# Nanobody edits against a DUF6879 domain-containing protein

Target, a DUF6879 domain-containing protein from Pseudonocardiaceae: MTPDEYFADHAENFWRTDDSGCWKLERQQHFVESGDTSWDAFTAGDWPKALRLLEERRQKVADYEKRIARHGFEVRRVRVVEEPISPYLLWELNSLHIRRQVGGKIRVVDGAAAADLEREEVLPELFILGRKVIYQVLYTENGELEGARKSEDPGLIHHWTATVRRLYDDGEDLRTFFAREVAGRRLSPTC

Starting nanobody (VHH): QVQLVETGGGLVQAGGSLRLSCAASGRSFDFMTMAWFRQAPGTEREFVALINSLGDTIYADSVKGRFVISRDNDKNMAYLQMNSLKSEDTAIYYCGAVYFVPSRLRLRPSAYKYWGQGTQVTVSS

Computed backbone of the complex, before any changes:
């Protein structure tokens, strides 16, 4: 699937997610955030503007989380964080922190723990919608979205849901991680 | 498939205001980037404003400070409030939509997949 096909298919299926919920696994330490004005400000070297733009989204993110709850499912995200924390990740973790504060379910997995699992099976970029569909999200080496591979295979969905659930259950709540490792830090972007 | 319908165009005197509306079909509106473009006779379709799924906005320099784009995800509506209208704002205004657009292409009409039929705005002096 192309990037636009992936987003369109995801949008069509997301609000029909069953009670197994959504699971998102983010493994890569850098992505290009096309169309994000806060990311544009960050890469232009304007950290105060980047943070202000993230904060301005708070109410819309809160409304989105309320809508999910009214549909009767949950969205759980696992974010793998390697040390040292990259400039991209410092920006992203500020964005995710806002989502966590308004009800998003986000846990951090240490890079070493992820690497241990990767000795047996590579951890892909995943977005799972209930028991119905799994997307392997595809990125270039530079972190640009290339599209996705879609599967509706119940065995594949079950396998990866179990894997991401285990990572989530063993992960650290983003609020705790953020307060310890991120809060108060300022970075000049490397763009 | 997403269908878009523009309304709110008309004749207005310079200095006046108009509000354009874009109604979208379907249940996937809140994931889309919505944009307004305009086309005067003998010209190419030019970017006016966009609002992405996160609510971020970008404006063409020629309209910045005068036009305000907004969206209502509950009603599947995008809006363009046009104030302090000038004769050079006379054009057919088109609503465009897309699920994903790279930052480098977001001002280009070719990046948008869904279009309305347009609504005429005429500003008299």
């Amino acid at each position: 699937m192309t990037p636009d096909e992936y987003f369109a298919d995801h949008a069509e299926n997301f609000w029909r997610t069953d009670d197994s919920g959504c699971w998102k696994l983010e493994r890569q330490q850098h992505f290009v955030e096309s169309g994000d004005t806060s990311w544009d400000a960050f890469t232009a070297g304007d950290w105060p503007k980047a943070l202000r733009l993230l904060e301005e989204r708070r109410q819309k993110v809160a409304d989105y989380e309320k809508r999910i709850a009214r549909h009767g499912f949950e969205v759980r995200r696992v974010r793998v964080v390697e040390e040292p924390i990259s400039p991209y990740l410092l920006w992203e973790l500020n964005s995710l922190h806002i989502r966590r504060q308004v009800g998003g379910k986000i846990r951090v997995v240490d890079g070493a723990a992820a690497a241990d699992l990767e000795r047996e099976e590579v951890l892909p970029e995943l977005f799972i919608l209930g028991r119905k569909v799994i997307y392997q999200v595809l990125y270039t080496e530079n972190g640009e979205l290339e599209g996705a591979r879609k599967s509706e295979d119940p065995g594949l969905i079950h396998h990866w849901t179990a894997t991401v659930r285990r990572l989530y259950d063993d992960g650290e709540d983003l609020r705790t991680f953020f307060a310890r490792e991120v809060a108060g830090r300022r970075l000049s972007p490397t763009c | 498939q997403v269908q878009l319908v523009e309304t709110g165009g008309g004749l207005v005197q310079a200095g006046g205001s108009l509000r354009l509306s874009c109604a979208a079909s379907g249940r996937s509106f809140d994931f889309m980037t919505m944009a307004w473009f305009r086309q005067a006779p003998g010209t190419e379709r030019e970017f006016v404003a966009l609002i992405n799924s996160l609510g971020d906005t970008i404006y063409a320099d020629s309209v910045k400070g005068r036009f305000v784009i907004s969206r209502d995800n509950d009603k599947n509506m995008a809006y363009l409030q046009m104030n302090s209208l000038k004769s050079e704002d006379t054009a057919i205004y088109y609503c465009g939509a897309v699920y994903f657009v790279p930052s480098r292409l977001r001002l280009r009409p070719s990046a948008y997949k869904y279009w309305g039929q347009g609504t005429q705005v005429t500003v008299s002096s």

The site is mostly helical. It takes in the target's N-terminal stretch from Pro3 to Arg16, a loop-to-helix segment from Ser34 to Asp40, a helical face bearing Arg57, Lys60, Tyr64 and Arg67, and the loop residue Leu145. Numbering is sequential along each chain and follows no antibody scheme.

All structures and outcomes here come from computation, and none from an assay. Each trial edits the baseline, meaning the best design up to that point.

## Trial 1: isoleucine 58 to glutamate

Isoleucine 58 to glutamate is predicted to be unfavorable for binding. In the baseline, this CDR2 side chain rests against the target's Thr37, while the variant cannot be placed with confidence. Glutamate probably makes a poor substitute because it trades a nonpolar contact for a charge near the target's acidic Asp36.

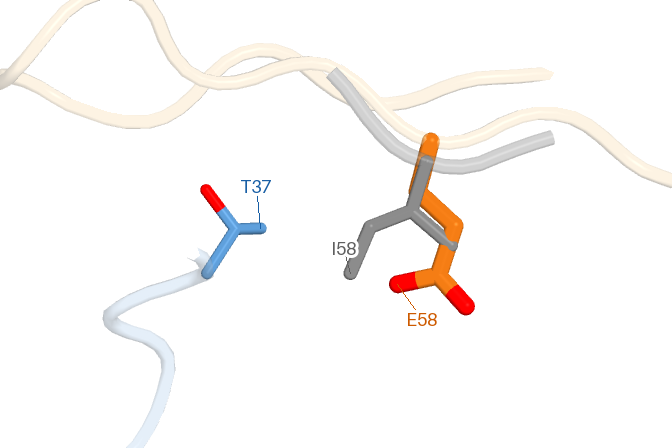
Isoleucine 58 to glutamate beside target Thr37, with the old side chain in gray, the new one in orange and target residues in blue. These views use one predicted model apiece and draw its polar contacts as dashes; the text counts only contacts that most of the models share.

## Trial 2: phenylalanine 31 to isoleucine

The binder with phenylalanine 31 changed to isoleucine is a far weaker predicted hit than the baseline. Phe31, in CDR1, nestles among the target's His10, Ala11, Phe14 and Trp15, and without it no reliable pose emerges. Isoleucine is also hydrophobic, so this largely aromatic pocket appears to need the reach and flat face of a ring.

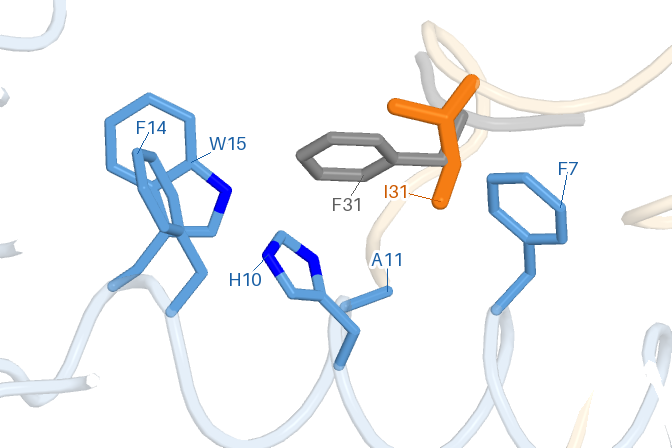
Phenylalanine 31 to isoleucine among target Phe7, His10, Ala11, Phe14 and Trp15.

## Trial 3: arginine 106 to glutamine

Arginine 106 to glutamine seems to leave predicted affinity intact. Arg106, in CDR3, forms a salt bridge with the target's Asp40, whereas glutamine makes no lasting contact. The bridge therefore looks dispensable, perhaps because pairing the charges barely repays the cost of shedding their water. With no gain, the baseline keeps arginine.

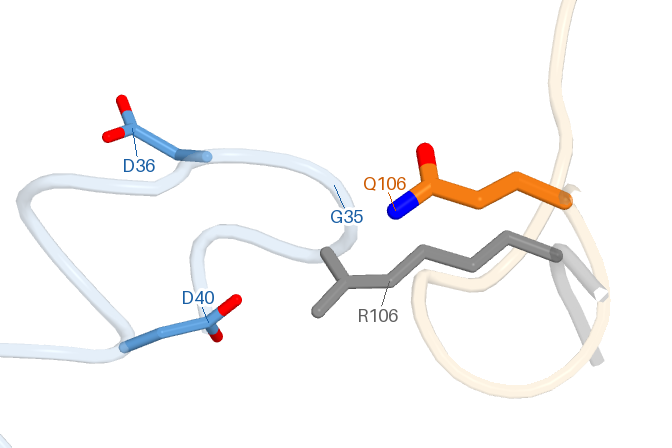
Arginine 106 to glutamine near target Gly35, Asp36 and Asp40.

## Trial 4: tyrosine 99 to tryptophan

Tyrosine 99 to tryptophan is computed to be strongly unfavorable for binding. Tyr99, in CDR3, lies across the target's Phe7, Ala8 and Ala11, and its backbone hydrogen-bonds to Asp4. The variant has no dependable pose. Small alanines let a ring sit close to a helix, and the larger indole may not fit that space.

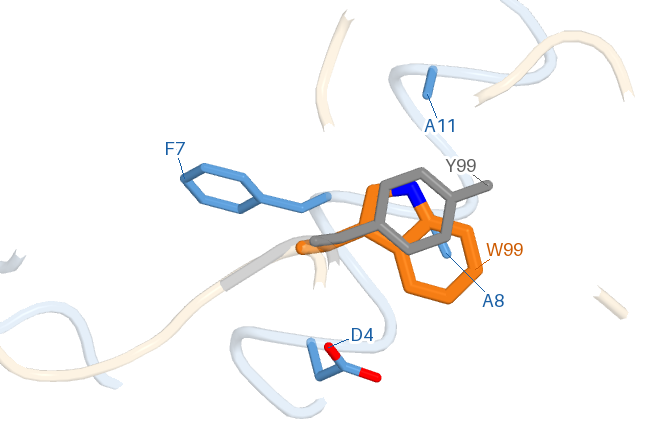
Tyrosine 99 to tryptophan against target Asp4, Phe7, Ala8 and Ala11.

## Trial 5: arginine 106 to serine

With arginine 106 changed to serine, the binder is a weaker predicted hit than the baseline. The model no longer settles on a binding geometry. Losing the salt bridge to the target's Asp40 cannot be the whole reason, since glutamine loses it harmlessly. A longer side chain may help support CDR3, though the contacts do not show this.

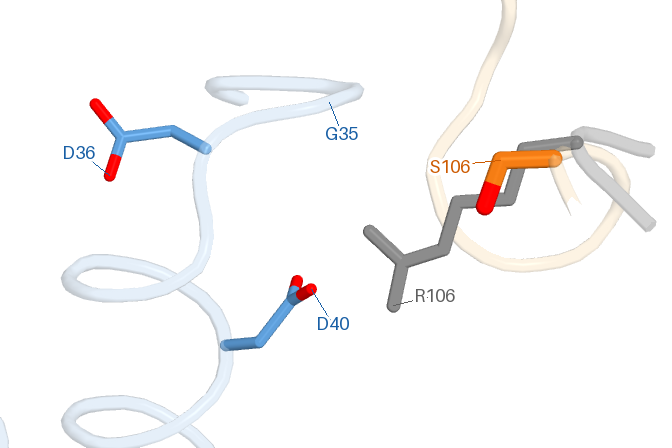
Arginine 106 to serine near target Gly35, Asp36 and Asp40.

## Trial 6: serine 103 to tyrosine

Serine 103 to tyrosine seems to diminish modelled affinity. Ser103, in CDR3, hydrogen-bonds to the backbone of the target's Gly35, and the variant's placement is uncertain. Tyrosine carries its hydroxyl much farther out, so it probably misses that bond while crowding the target loop.

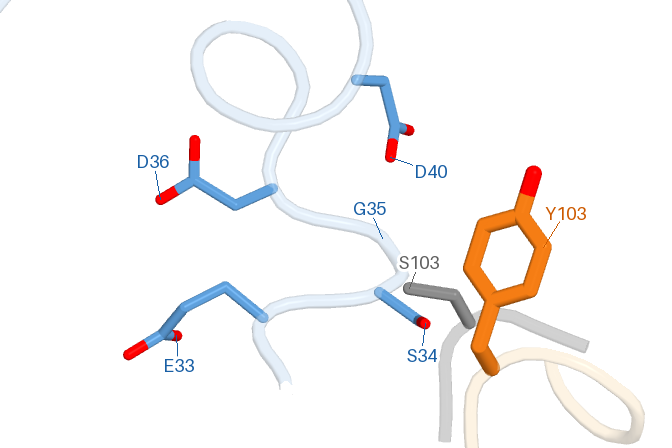
Serine 103 to tyrosine beside target Glu33, Ser34, Gly35, Asp36 and Asp40.

## Trial 7: tyrosine 99 to isoleucine

Tyrosine 99 to isoleucine is predicted to be very unfavorable for binding. The model finds no convincing arrangement once the ring covering the target's Phe7, Ala8 and Ala11 is gone. Both a larger aromatic and a smaller branched residue fare badly here, which suggests that this surface selects for shape.

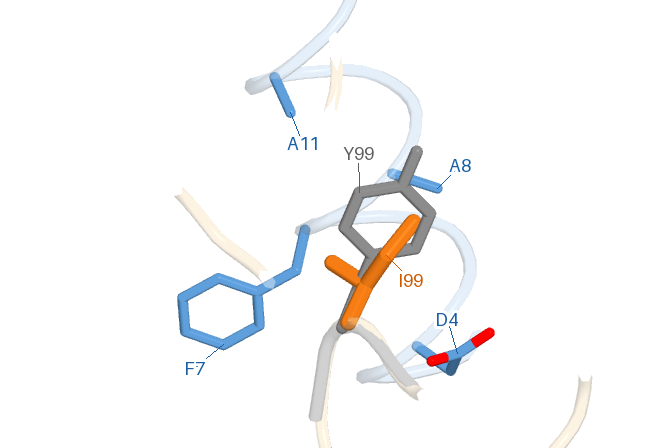
Tyrosine 99 to isoleucine, laid onto the baseline pose, with target Asp4, Phe7, Ala8 and Ala11.

## Trial 8: phenylalanine 31 to tryptophan and phenylalanine 100 to methionine

The binder with phenylalanine 31 changed to tryptophan and phenylalanine 100 to methionine is a much weaker predicted hit. In the baseline, Phe31 fills the pocket by the target's Phe14 and Trp15, while Phe100 in CDR3 meets the target's Pro3, Phe7, Ser34 and Leu145. The variant docks unreliably. Tryptophan may overfill one site and flexible methionine may cover the other poorly, but their effects cannot be separated.

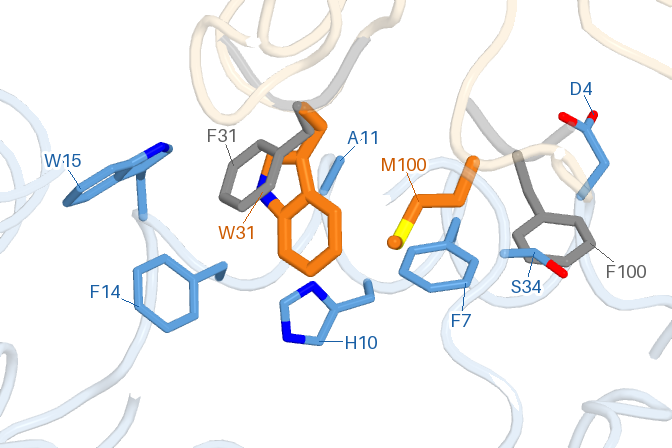
Phenylalanine 31 to tryptophan and phenylalanine 100 to methionine, laid onto the baseline pose, with target Asp4, Phe7, His10, Ala11, Phe14, Trp15 and Ser34.

## Trial 9: leucine 54 to tyrosine

Leucine 54 to tyrosine seems to leave computed affinity about where it was. Leu54, in CDR2, touches the target's Asp36 and Arg57, and tyrosine retains only the Arg57 contact. Either residue can lie along an arginine side chain, which may explain the tolerance. Leucine stays in the baseline.

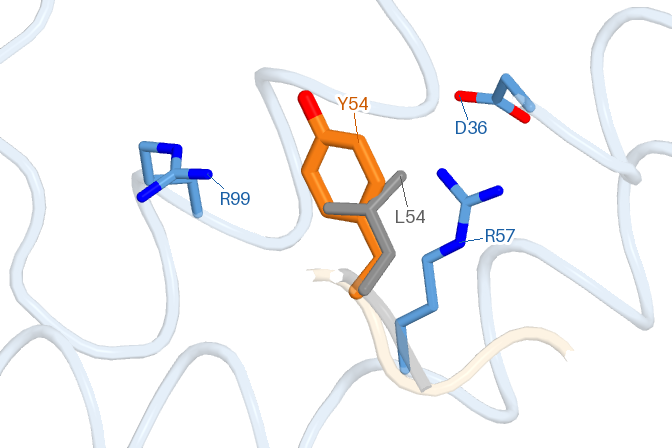
Leucine 54 to tyrosine near target Asp36, Arg57 and Arg99.

## Trial 10: phenylalanine 31 to tyrosine and tyrosine 99 to methionine

Phenylalanine 31 to tyrosine together with tyrosine 99 to methionine is predicted to be highly unfavorable for binding. Both original rings touch the target's Ala11, with Phe31 extending to Trp15 and Tyr99 to Phe7. No trustworthy pose remains. Adding a hydroxyl to one ring and removing the other could each disturb the fit, and this trial cannot divide the blame.

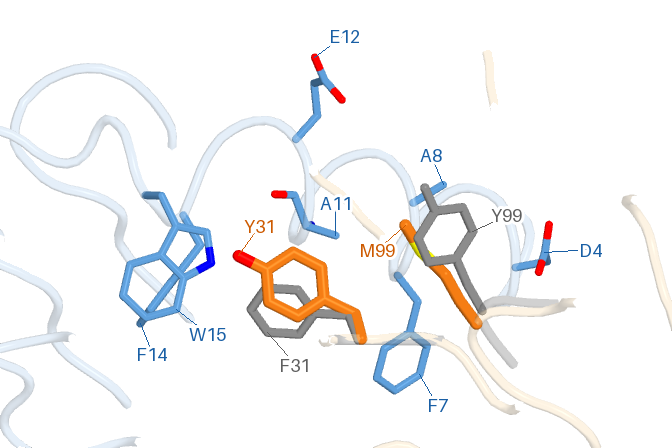
Phenylalanine 31 to tyrosine and tyrosine 99 to methionine, laid onto the baseline pose, with target Asp4, Phe7, Ala8, Ala11, Glu12, Phe14 and Trp15.

## Trial 11: phenylalanine 31 to tyrosine and glycine 55 to arginine

Carrying phenylalanine 31 to tyrosine and glycine 55 to arginine, the binder is a far weaker predicted hit than the baseline. Its position on the target is unresolved. Gly55, in CDR2, only grazes the target's Lys60, so arginine could bring like charges together there. The hydroxyl added to the ring in the target's Phe14 and Trp15 pocket is an equally possible cause.

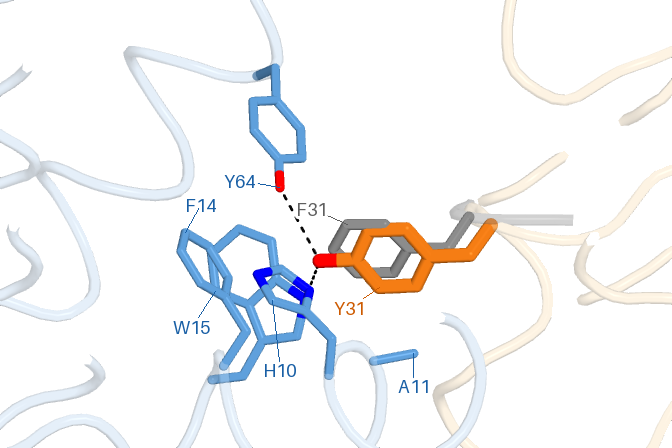
Phenylalanine 31 to tyrosine among target His10, Ala11, Phe14, Trp15 and Tyr64.

## Trial 12: aspartate 56 to threonine

Aspartate 56 to threonine seems to diminish predicted affinity sharply. Asp56, in CDR2, hydrogen-bonds to the side chain and backbone of the target's Thr37 and forms a salt bridge with Arg57. The threonine variant has no well-defined pose. The carboxylate's bonds apparently outweigh any repulsion from the target's nearby Asp36, and a neutral hydroxyl is unlikely to replace them.

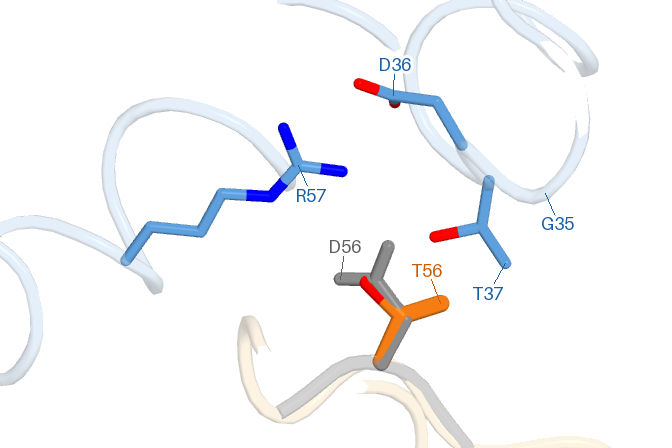
Aspartate 56 to threonine, laid onto the baseline pose, with target Gly35, Asp36, Thr37 and Arg57.

## Trial 13: serine 28 to glycine

Serine 28 to glycine is predicted to be favorable for binding. Ser28, in CDR1, sits against the target's Ala11, which glycine merely brushes. Less contact does not explain the gain, although glycine's backbone freedom may help the loop settle against the helix. Gly28 joins the baseline.

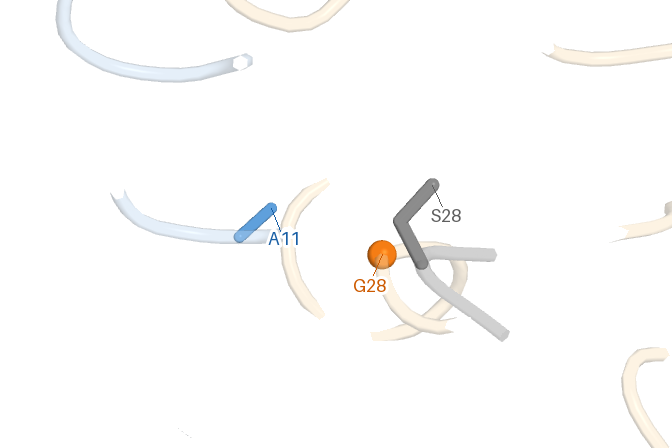
Serine 28 to glycine beside target Ala11.

## Trial 14: phenylalanine 100 to tyrosine

The binder with phenylalanine 100 changed to tyrosine is a stronger predicted hit than the baseline. In the Gly28 design, Phe100 contacts the target's Pro3, Phe7 and Leu145. Tyrosine keeps these and also reaches Ser34. The ring probably preserves the nonpolar fit while its hydroxyl suits the polar edge of the patch, though no new hydrogen bond appears. Tyr100 is carried forward.

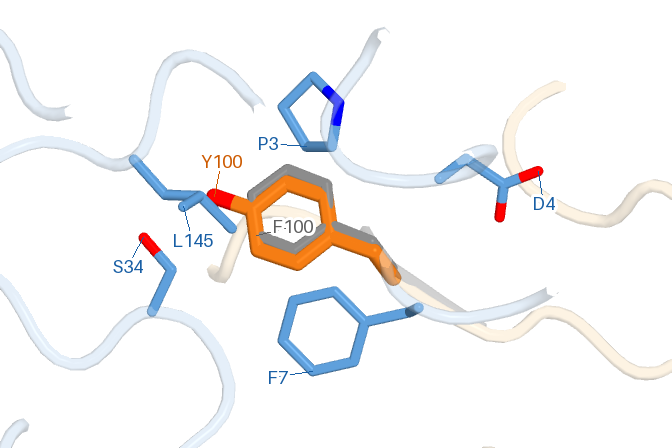
Phenylalanine 100 to tyrosine among target Pro3, Asp4, Phe7, Ser34 and Leu145.

## Trial 15: glycine 55 to asparagine

Glycine 55 to asparagine seems to leave modelled affinity intact. In the current baseline, the Gly55 backbone hydrogen-bonds to the target's Lys60, whereas asparagine simply leans against that lysine. Elsewhere, binder Ser103 replaces Tyr100 in touching the target's Ser34 and loses its bond to Gly35. These changes may roughly cancel, and glycine stays.

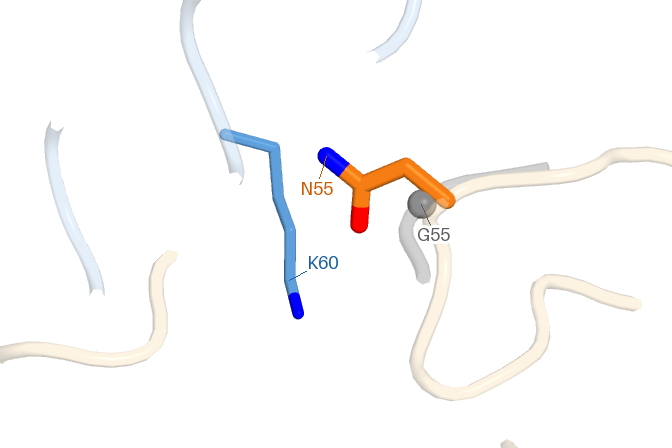
Glycine 55 to asparagine beside target Lys60.

## Trial 16: phenylalanine 31 to tyrosine

Phenylalanine 31 to tyrosine, now on its own, is computed to be strongly unfavorable for binding. Tyrosine still touches the target's His10 and Ala11 and gains a hydrogen bond to Tyr64, but it loses Phe14 and Trp15. Binder Arg27, Asp30 and Asp74 also lose contacts with the target's Arg16, Trp15 and Arg70, respectively.

The hydroxyl appears to shift the ring away from its aromatic partners, at a cost the new bond cannot repay. This edit could account for the losses in trials 10 and 11, so those say little about the edits paired with it.

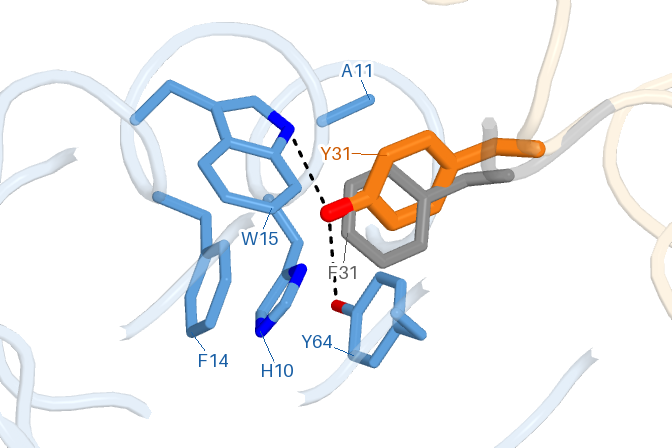
Phenylalanine 31 to tyrosine among target His10, Ala11, Phe14, Trp15 and Tyr64.

## Trial 17: proline 102 to threonine

With proline 102 changed to threonine, the binder is a stronger predicted hit than the baseline. Pro102, in CDR3, only skims the target's Ser34. Threonine makes fuller contact with it, while binder Tyr100 gives up its own. A small polar side chain and a less constrained backbone may fit this target loop better. Thr102 enters the baseline.

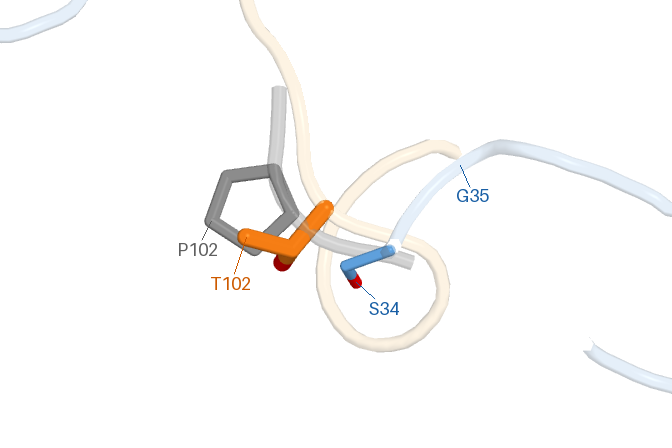
Proline 102 to threonine beside target Ser34 and Gly35.

## Trial 18: aspartate 30 to asparagine and asparagine 52 to glutamine

Aspartate 30 to asparagine together with asparagine 52 to glutamine seems to enhance predicted affinity. In CDR1, Asn30 gives up aspartate's salt bridge with the target's Arg67 but stays against Trp15 and adds a hydrogen bond to it. In CDR2, Gln52 keeps asparagine's bond to the target's Gly35 backbone.

The surrounding contacts shift too. Binder Arg27 gains a backbone hydrogen bond to the target's Trp15, and binder Leu54 trades the target's Asp36 for Lys60 and Val61. Binder Asp56 loses its bond to the target's Thr37 backbone, and binder Asn73 its backbone bond to Arg67. A neutral amide may suit Trp15 better, or the longer glutamine may reseat CDR2. Neither edit can be credited alone, and both are kept.

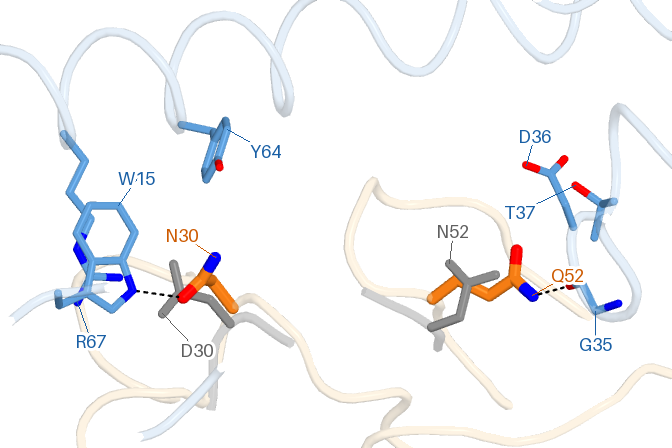
Aspartate 30 to asparagine and asparagine 52 to glutamine with target Trp15, Gly35, Asp36, Thr37, Tyr64 and Arg67.

## The best design

The design from trial 18 is the overall best, with a confidently modelled interface and far better predicted binding than the start. It differs at Gly28, Asn30, Gln52, Tyr100 and Thr102.

Final sequence: QVQLVETGGGLVQAGGSLRLSCAASGRGFNFMTMAWFRQAPGTEREFVALIQSLGDTIYADSVKGRFVISRDNDKNMAYLQMNSLKSEDTAIYYCGAVYYVTSRLRLRPSAYKYWGQGTQVTVSS

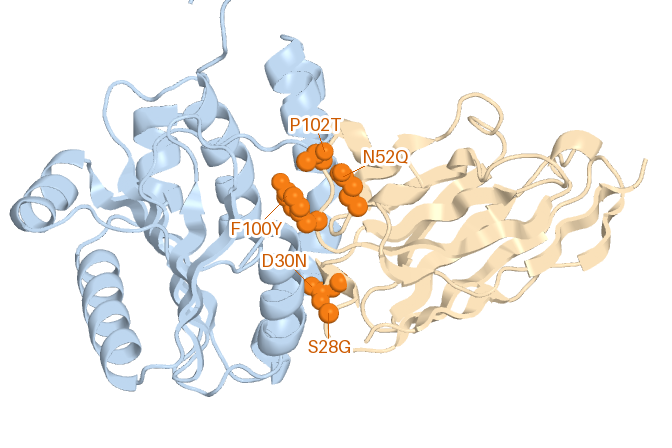
The final complex, with the target in pale blue, the binder in pale orange and side chains that differ from the start as orange spheres.

## What this target wants from a binder

The predictions favor closely fitted aromatic rings against the target's N-terminal stretch. Binder position 31 does best with phenylalanine, in the pocket formed by the target's His10, Ala11, Phe14 and Trp15. Position 99 does best with tyrosine over the target's Phe7, Ala8 and Ala11, and position 100 with tyrosine against Pro3, Phe7 and Leu145.

Along the target's Ser34 to Thr37 segment, the predictions favor small polar residues at binder positions 102 and 103, isoleucine at 58, and an aspartate at 56 that also pairs with the target's Arg57. Glycine is favored at 28, and Asn30 with Gln52 as a pair. Positions 54 and 55 tolerate tyrosine and asparagine, respectively, and 106 tolerates glutamine.

The changes to avoid, on these predictions, are isoleucine or tyrosine at 31, tryptophan or isoleucine at 99, losing the carboxylate at 56, adding one at 58, bulk at 103 and serine at 106. An extra hydrogen bond is not expected to help if it costs the aromatic fit.